# Design review: a helical minibinder against TsaB

The target was TsaB from a Candidatus Saccharibacteria bacterium, the dimerization subunit of the tRNA threonylcarbamoyltransferase complex. Every structure and binding outcome described here was predicted by computation, and none was measured.

Target sequence: MNILAIRTDKPEAELYAYKDKVELGQLKWQAHLKLSGTIHQKIEEILNKSSISLSELGGIVVFEGPGSFTGLRIGITVANALAYAQAIPVVACAGDDWLNEGIDRLASGNNDKIAKPEYGAPPHITQPRK

Starting design: SIEEEWRELEREIDEFLRYMYEMMEEMLAEIEEMLRRGEEPPRDQRRMLRDIRRFQKAVKRFIRTRTRERFRRAHQ

Predicted starting complex, target first:
């Protein structure tokens, strides 16, 4: 399974390409104020470096937070758009081991269908309100 | 019928885009507030707003084009 992993919780954005549990490449860049204008080209870049076409992706891992706000929303929007348009699973993960957790979840056949951001409040106590 | 399936596809696309639109509206509001407060150079913030609006349009087009193309292939 070819996997794209996306993390955009900080000014430095991160992309990873995997085949199953084997890392094919990573790409990091300073995306502060530029993330929405750059992320598409960076995804093309990492897929090209990893010899994966967009149609060959089998799953998406996205970092859900905690974190603010603009960066997470852009990254999660891209993850959801790729998953929906390509009809492939997406999983949202957090914590220090988020990438390995996400890869394992995809391998187990998990699909969140729509990744959602984590705003830093515990889900069992406080829910974000619109 | 194929026509009914097409209409259901369009409803699913619109629902998905509505969710993503809501996230982007919150983001645009935060950036406009940053511009009002002068926290970043105005040229950089205006470029960010332009880039996010282009991003919204690109995401919408990508989803509609790919999903409609997949529907057509499935019904050849």
């Amino acid at each position: 399974m070819n996997i794209l992993a996306i993390r955009t919780d900080k000014p430095e954005a991160e992309l990873y390409a995997y085949k199953d549990k084997v890392e094919l490449g990573q790409l990091k860049w300073q995306a502060h104020l530029k993330l929405s204008g750059t992320i598409h080209q960076k995804i093309e870049e990492i897929l090209n470096k990893s010899s994966i076409s967009l149609s060959e992706l089998g799953g998406i891992v996205v970092f859900e937070g905690p974190g603010s706000f603009t960066g997470l929303r852009i990254g999660i929007t891209v993850a959801n758009a790729l998953a929906y348009a390509q009809a492939i699973p997406v999983v949202a993960c957090a914590g220090d081991d988020w990438l390995n957790e996400g890869i394992d979840r995809l391998a187990s056949g998990n699909n969140d269908k729509i990744a959602k951001p984590e705003y830093g409040a515990p889900p069992h106590i406080t829910q974000p309100r619109k | 019928s194929i026509e009914e399936e097409w209409r259901e596809l369009e409803r699913e696309i619109d629902e998905f885009l509505r969710y993503m639109y809501e996230m982007m509206e919150e983001m645009l509001a935060e950036i406009e507030e940053m511009l009002r407060r002068g926290e970043e150079p105005p040229r950089d913030q205006r470029r960010m707003l332009r880039d996010i609006r282009r991003f919204q349009k690109a995401v919408k087009r990508f989803i509609r084009t790919r999903t409609r193309e997949r529907f057509r292939r499935a019904h050849q």

The 76-residue binder laid two helices across a mostly helical patch of the target. On helix 1, Phe16 sat against the target's Asn80, Ala81, Tyr84 and Ile114, while Met20, Met23, Met24 and Met27 followed the target helix from Thr77 back to Thr70. Glu26 formed a salt bridge with target Arg73. Helix 2 stretched from Asp44 and Met48, beside target Leu33, through Phe55 and Val59 at the center, to Phe62, Ile63 and Arg66 around target Tyr84 and Ala85.

Each trial made one or more swaps in the baseline, the best design up to that point. Residues are the binder's unless marked as the target's.

## Helix 1 and the center of the interface

Trial 1 combined Tyr19→Ile, Met20→Gln and Glu30→Leu on helix 1. Tyr19 had rested on target Ile114 and Met20 on target Thr77, while Glu30 grazed target Phe69. Predicted binding was about the same, and the baseline stood. Ile19 kept its neighbor, Gln20 hydrogen-bonded to target Asn80, and Leu30 settled against target Phe69. The binder's Arg70 also gained a hydrogen bond to the backbone of target Ala85, but the added contacts brought no net advantage.

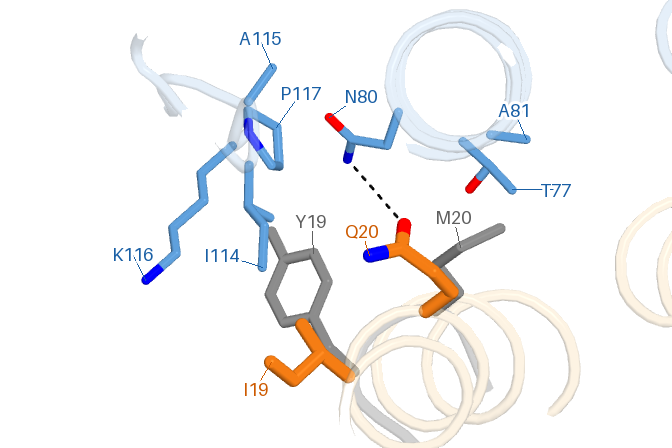
Met20→Gln and Tyr19→Ile near target Thr77, Asn80 and Ile114, with old side chains in gray, new ones in orange and target residues in blue. Each close-up shows one of several predicted models, with close polar atoms joined by dashes; only those that persist from model to model count as bonds in the text.

Trial 2 made the swap Glu12→Lys, at a helix 1 position that only brushed target Tyr84. The variant came out far behind in the prediction and was dropped. It could not be placed reliably on the target. So light a contact did not explain the loss, though reversing the charge may have upset the local electrostatics.

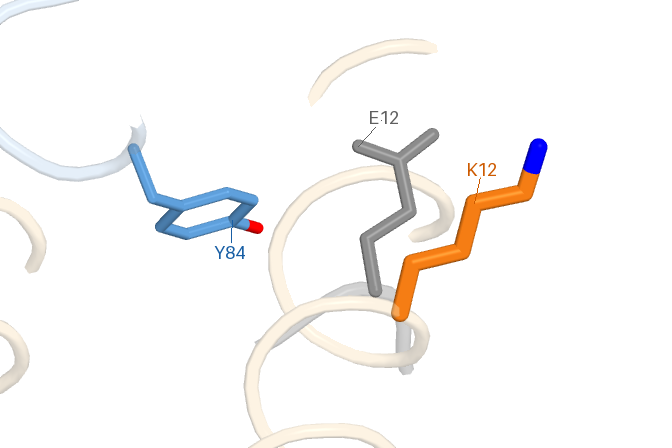
Glu12→Lys, laid onto the baseline's pose beside target Tyr84.

In trial 3, Val59→Ala shortened a helix 2 side chain that lay against target Thr77. This was a much poorer predicted binder, so valine stayed. No dependable binding position emerged, perhaps because alanine left a hollow in the middle of the interface.

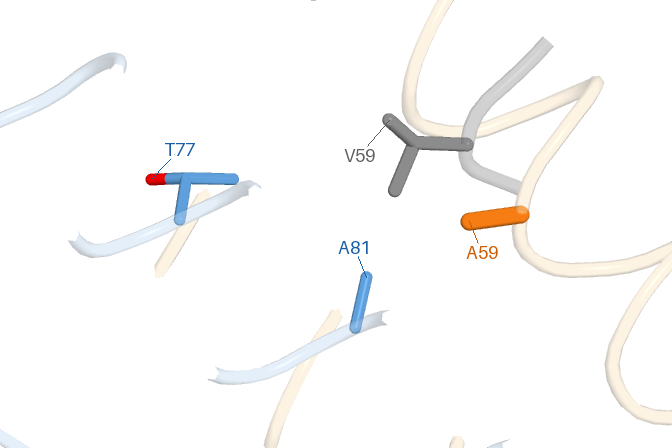
Val59→Ala opposite target Thr77 and Ala81.

## The edges near target Phe69 and Ser36

Trial 4 tested Glu30→Leu alone, replacing the glutamate that skimmed target Phe69. The prediction hardly moved, and the swap was not kept. Leu30 again lay on that ring, and Ile31 met target Thr70. Extra hydrophobic contact at this edge seemed to count for little.

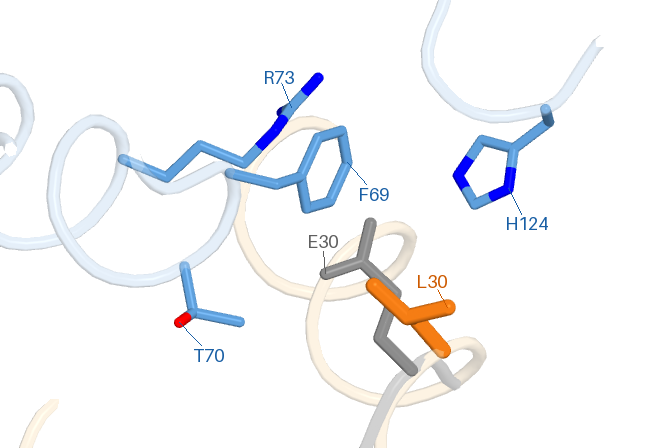
Glu30→Leu among target Phe69, Thr70, Arg73 and His124.

Trial 5 introduced Asp51→Ile on helix 2, where the aspartate lightly touched target Ser36 and Gly37. The swap was predicted to diminish binding sharply and was discarded. The variant had no well-defined placement. A branched hydrocarbon may have been a poor partner for the serine hydroxyl and the accessible backbone around the glycine.

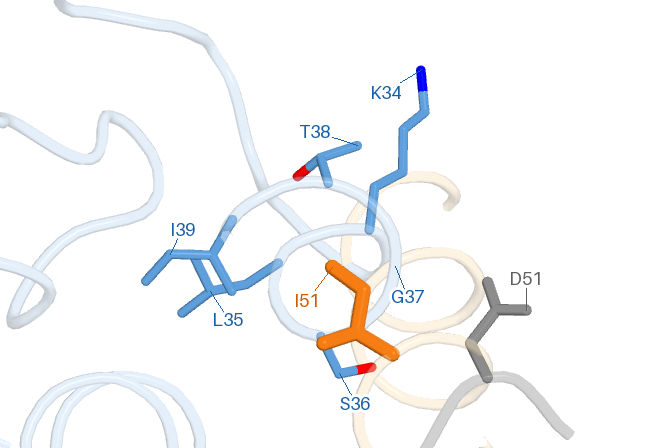
Asp51→Ile, laid onto the baseline's pose near target Leu35, Ser36, Gly37 and Thr38.

## The face around target Ala81 and Tyr84

Trial 6 made the swap Ile63→Val, trimming one carbon from a helix 2 residue seated on target Ala81 and Tyr84. Predicted binding was stronger, and the variant became the baseline. Val63 touched the same two residues, so the contacts offered no clear reason. The smaller side chain may simply have fitted more comfortably.

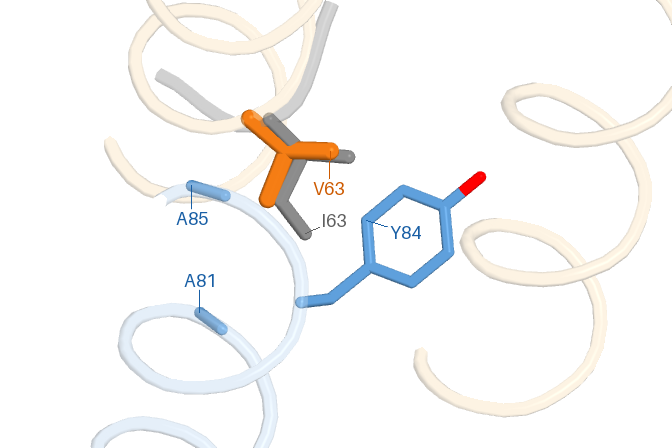
Ile63→Val beside target Ala81, Tyr84 and Ala85.

Trial 7 brought together Phe16→Met, Met20→Tyr and Arg66→Trp. Phe16 had contacted the target's Asn80, Ala81, Tyr84 and Ile114, and Met20 the target's Thr77 and Asn80. Arg66 had leaned on target Ala85 and hydrogen-bonded to target Gln86. The combination was expected to hurt badly and was left behind. The modelled complex was too uncertain to show new contacts. Losing a well-seated ring, crowding position 20 or removing a hydrogen bond could each have contributed, but no swap was isolated.

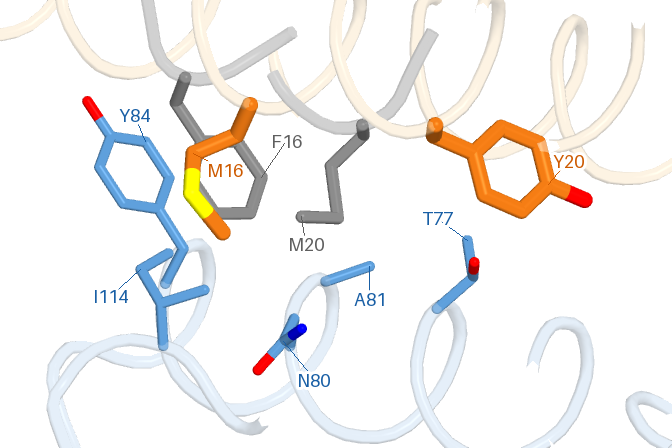
Phe16→Met and Met20→Tyr, laid onto the baseline's pose near target Thr77, Asn80, Ala81, Tyr84 and Ile114.

## Around target Thr77 and along helix 2

In trial 8, Met24→Phe replaced a helix 1 residue whose only partner was target Thr77. It came out ahead in the prediction and joined Val63 in the baseline. Phe24 spanned the target's Arg73, Ile74 and Thr77, Met23 gained a backbone hydrogen bond with target Arg73, and Ile52 reached target Ile74. The Glu26 salt bridge was lost, as were the contacts of Phe16 with target Ile114 and Met27 with target Ile74. A broad, rigid ring probably covered the target helix well enough to offset those losses.

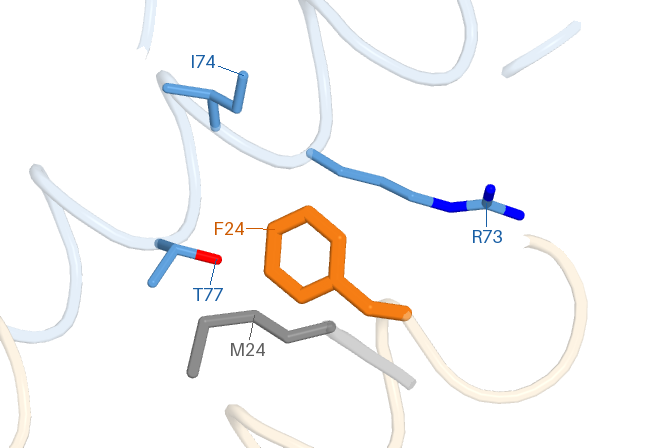
Met24→Phe against target Arg73, Ile74 and Thr77.

Trial 9 returned to the valine on target Thr77 with Val59→Leu. Predicted binding was weaker, so the baseline did not change. Leu59 made only glancing contact with target Thr77 and Ala81. The Glu26 salt bridge returned, and Met27 and Glu30 gained contacts, but Met23 lost its hydrogen bond with target Arg73, Phe24 left that residue, and Met20 left target Asn80. In these surroundings, the longer side chain appeared to shift the fit without seating itself.

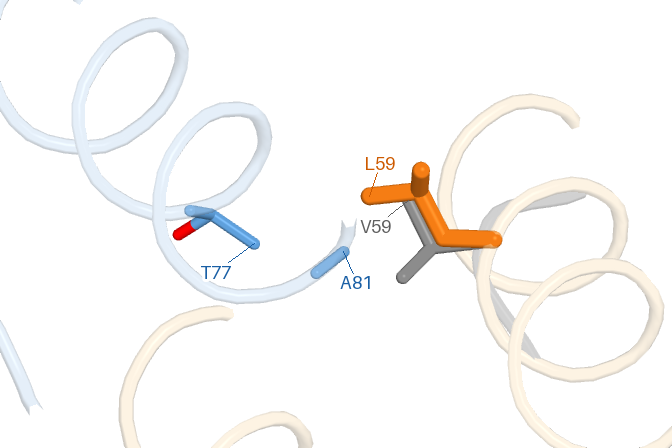
Val59→Leu opposite target Thr77 and Ala81.

Trial 10 tried Gln45→Leu at a helix 2 position with no lasting target contact. The result was a poorer predicted binder and was set aside. Leu45 did not engage the target either, leaving the decline unexplained by contacts.

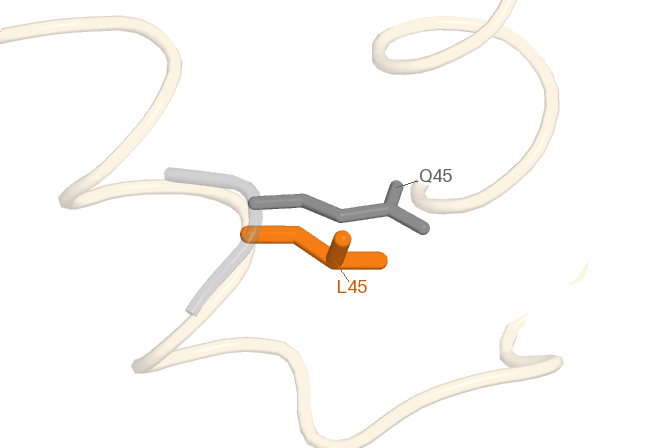
Gln45→Leu, with no target residue close enough to draw.

Trial 11 combined Met20→Gln, Phe55→Leu and Val59→Leu. Met20 had touched target Thr77 and Asn80, Phe55 had covered the target's Ser36, Ile74, Thr77 and Val78, and Val59 had sat on target Thr77. Together the swaps were predicted to boost binding, and all three entered the baseline.

Gln20 lay against target Thr77 and hydrogen-bonded to its backbone. Leu55 retained target Ser36 and Val78, while Leu59 nestled against target Val78 and Ala81. Among other shifts, the Glu26 salt bridge re-formed and Phe24 gave up target Arg73 and Ile74. Since Leu59 alone had been unfavorable, shrinking residue 55, one helical turn away, may have made room for it. Gln20 could also have contributed, so the credit belonged to the set.

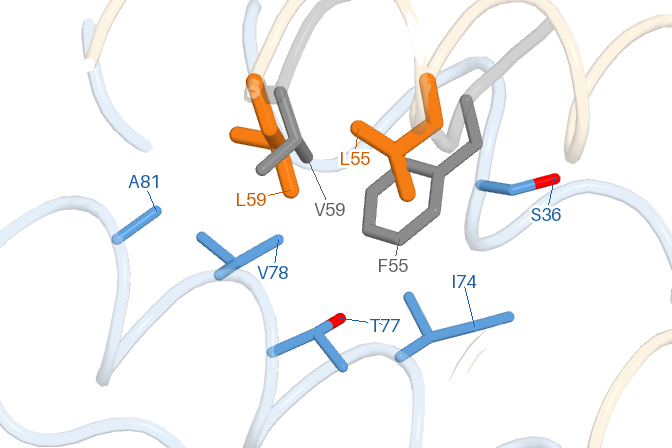
Phe55→Leu and Val59→Leu facing target Ser36, Ile74, Thr77, Val78 and Ala81.

## The flank from target Leu33 to Gly37

Trial 12 made the swap Asp51→Ser, with the aspartate now resting against target Ser36 and Gly37. Predicted binding was far weaker, and Asp51 was retained. Ser51 did form hydrogen bonds to target Ser36 and the backbone of target Gly37, and Phe16 and Leu59 gained contacts, but Asp44 parted from target Leu33. Taken with the isoleucine variant, this suggested that the site needed aspartate's charge or shape, and that polarity alone was not enough.

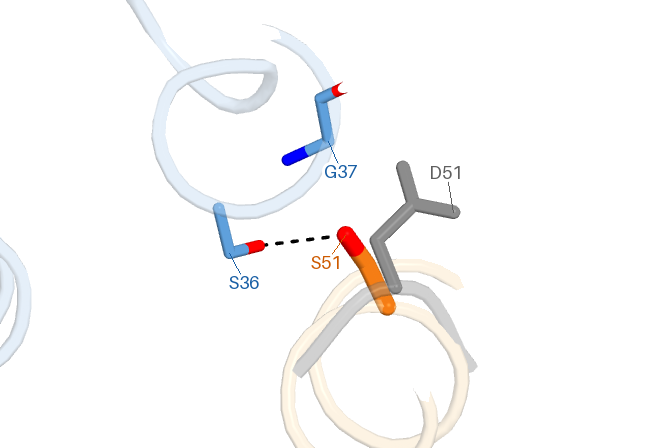
Asp51→Ser beside target Ser36 and Gly37.

In trial 13, Glu40→Gln neutralized a residue in the binder's loop that lay on target Leu33. The variant came out about level in the prediction and was not adopted. Gln40 only brushed the leucine, which implied that neither the charge nor the closer contact mattered much.

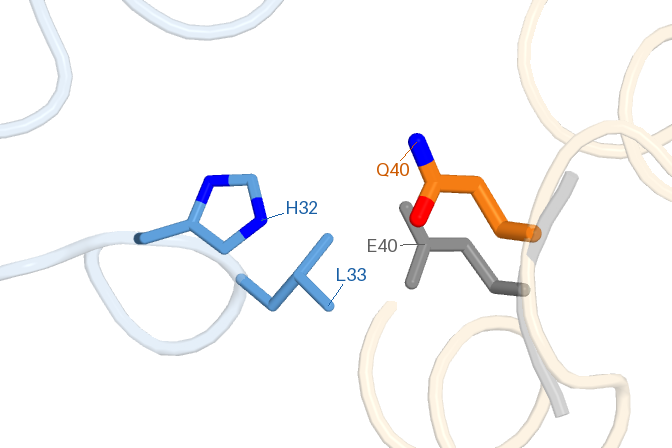
Glu40→Gln near target His32 and Leu33.

## Along helix 1

Trial 14 introduced Tyr21→Asp, where the tyrosine had no consistent contact with the target. The swap was expected to help and was carried forward. Asp21 also stayed off the target, but Phe16 regained target Ile114, Gln20 added a hydrogen bond to target Asn80, and Glu26 met target Phe69. The benefit was presumably indirect, through the binder's charge or the seating of helix 1.

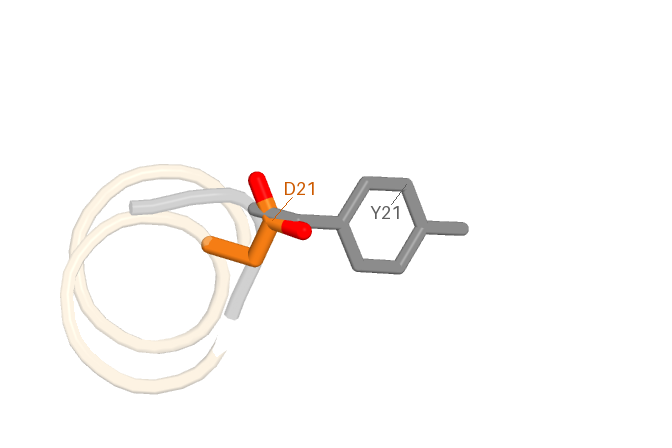
Tyr21→Asp, with no target residue near enough to show.

Trial 15 shortened a side chain that just reached target Thr70, with Ile31→Val. Predicted binding was essentially unchanged, so isoleucine remained. Val31 was similarly peripheral, and a new hydrogen bond from Glu30 to target Thr70 made no evident difference. This edge again seemed tolerant.

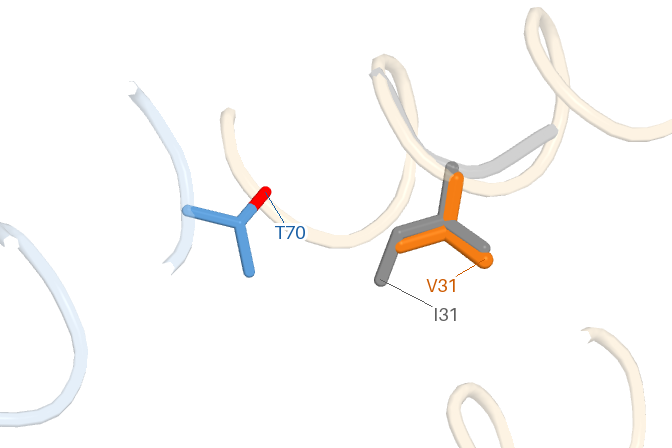
Ile31→Val beside target Thr70.

Trial 16 tested Met23→Phe, where methionine lay across target Ile76 and Thr77. The variant came out behind in the prediction and was not kept. Phe23 touched the target's Arg73, Thr77 and Pro117 but not its Ile76. Gln20 lost its hydrogen bond to target Asn80, Phe16 left target Ile114, and Leu59 came away from target Thr77. The stiff ring may have displaced the binder where flexible methionine had conformed to the surface.

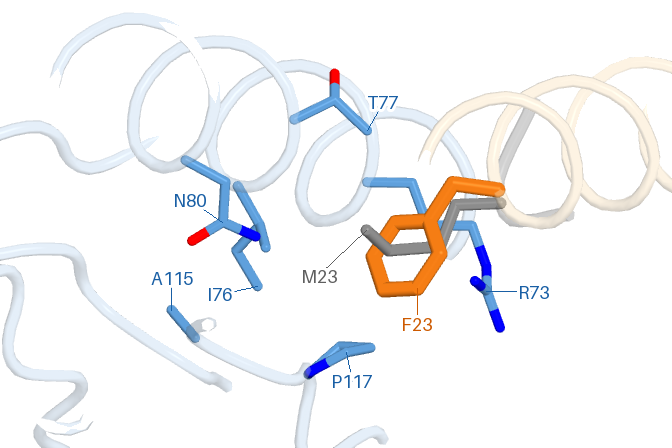
Met23→Phe among target Arg73, Ile76, Thr77, Asn80 and Pro117.

## The interface as a whole

The best design was the baseline set in trial 14, carrying Met20→Gln, Tyr21→Asp, Met24→Phe, Phe55→Leu, Val59→Leu and Ile63→Val. It was a far better predicted binder than the starting design, and its interface was modelled with confidence.

Final design: SIEEEWRELEREIDEFLRYQDEMFEEMLAEIEEMLRRGEEPPRDQRRMLRDIRRLQKALKRFVRTRTRERFRRAHQ

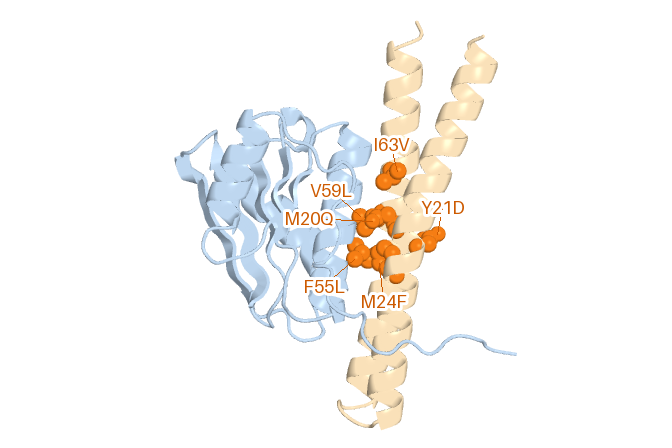
The whole final complex, with the target in pale blue, the binder in pale orange and side chains that differ from the start as orange spheres.

The predictions favored a closely fitted, mostly hydrophobic cover over the target helix from Thr70 to Ala85. On helix 1, that meant an aromatic ring at 24 and a flexible methionine at 23, both on target Thr77. On helix 2, it meant a compact valine at 63 and leucines at 55 and 59, the latter pair favored as a set with a hydrogen-bonding glutamine at 20. Phe16, Met27, Met48 and Phe62 supplied further packing, and Glu26 and Arg66 made polar links to target Arg73 and Gln86, although none of these was varied alone.

The predictions also favored acidic side chains at 12, 21 and 51, even where direct contact was light or absent, and were largely indifferent to the swaps tried at 30, 31 and 40. They weighed most heavily against lysine at 12, isoleucine or serine at 51, alanine at 59, and the combination of Met16, Tyr20 and Trp66. They also disfavored phenylalanine at 23, leucine at 45, and leucine at 59 without its accompanying swaps.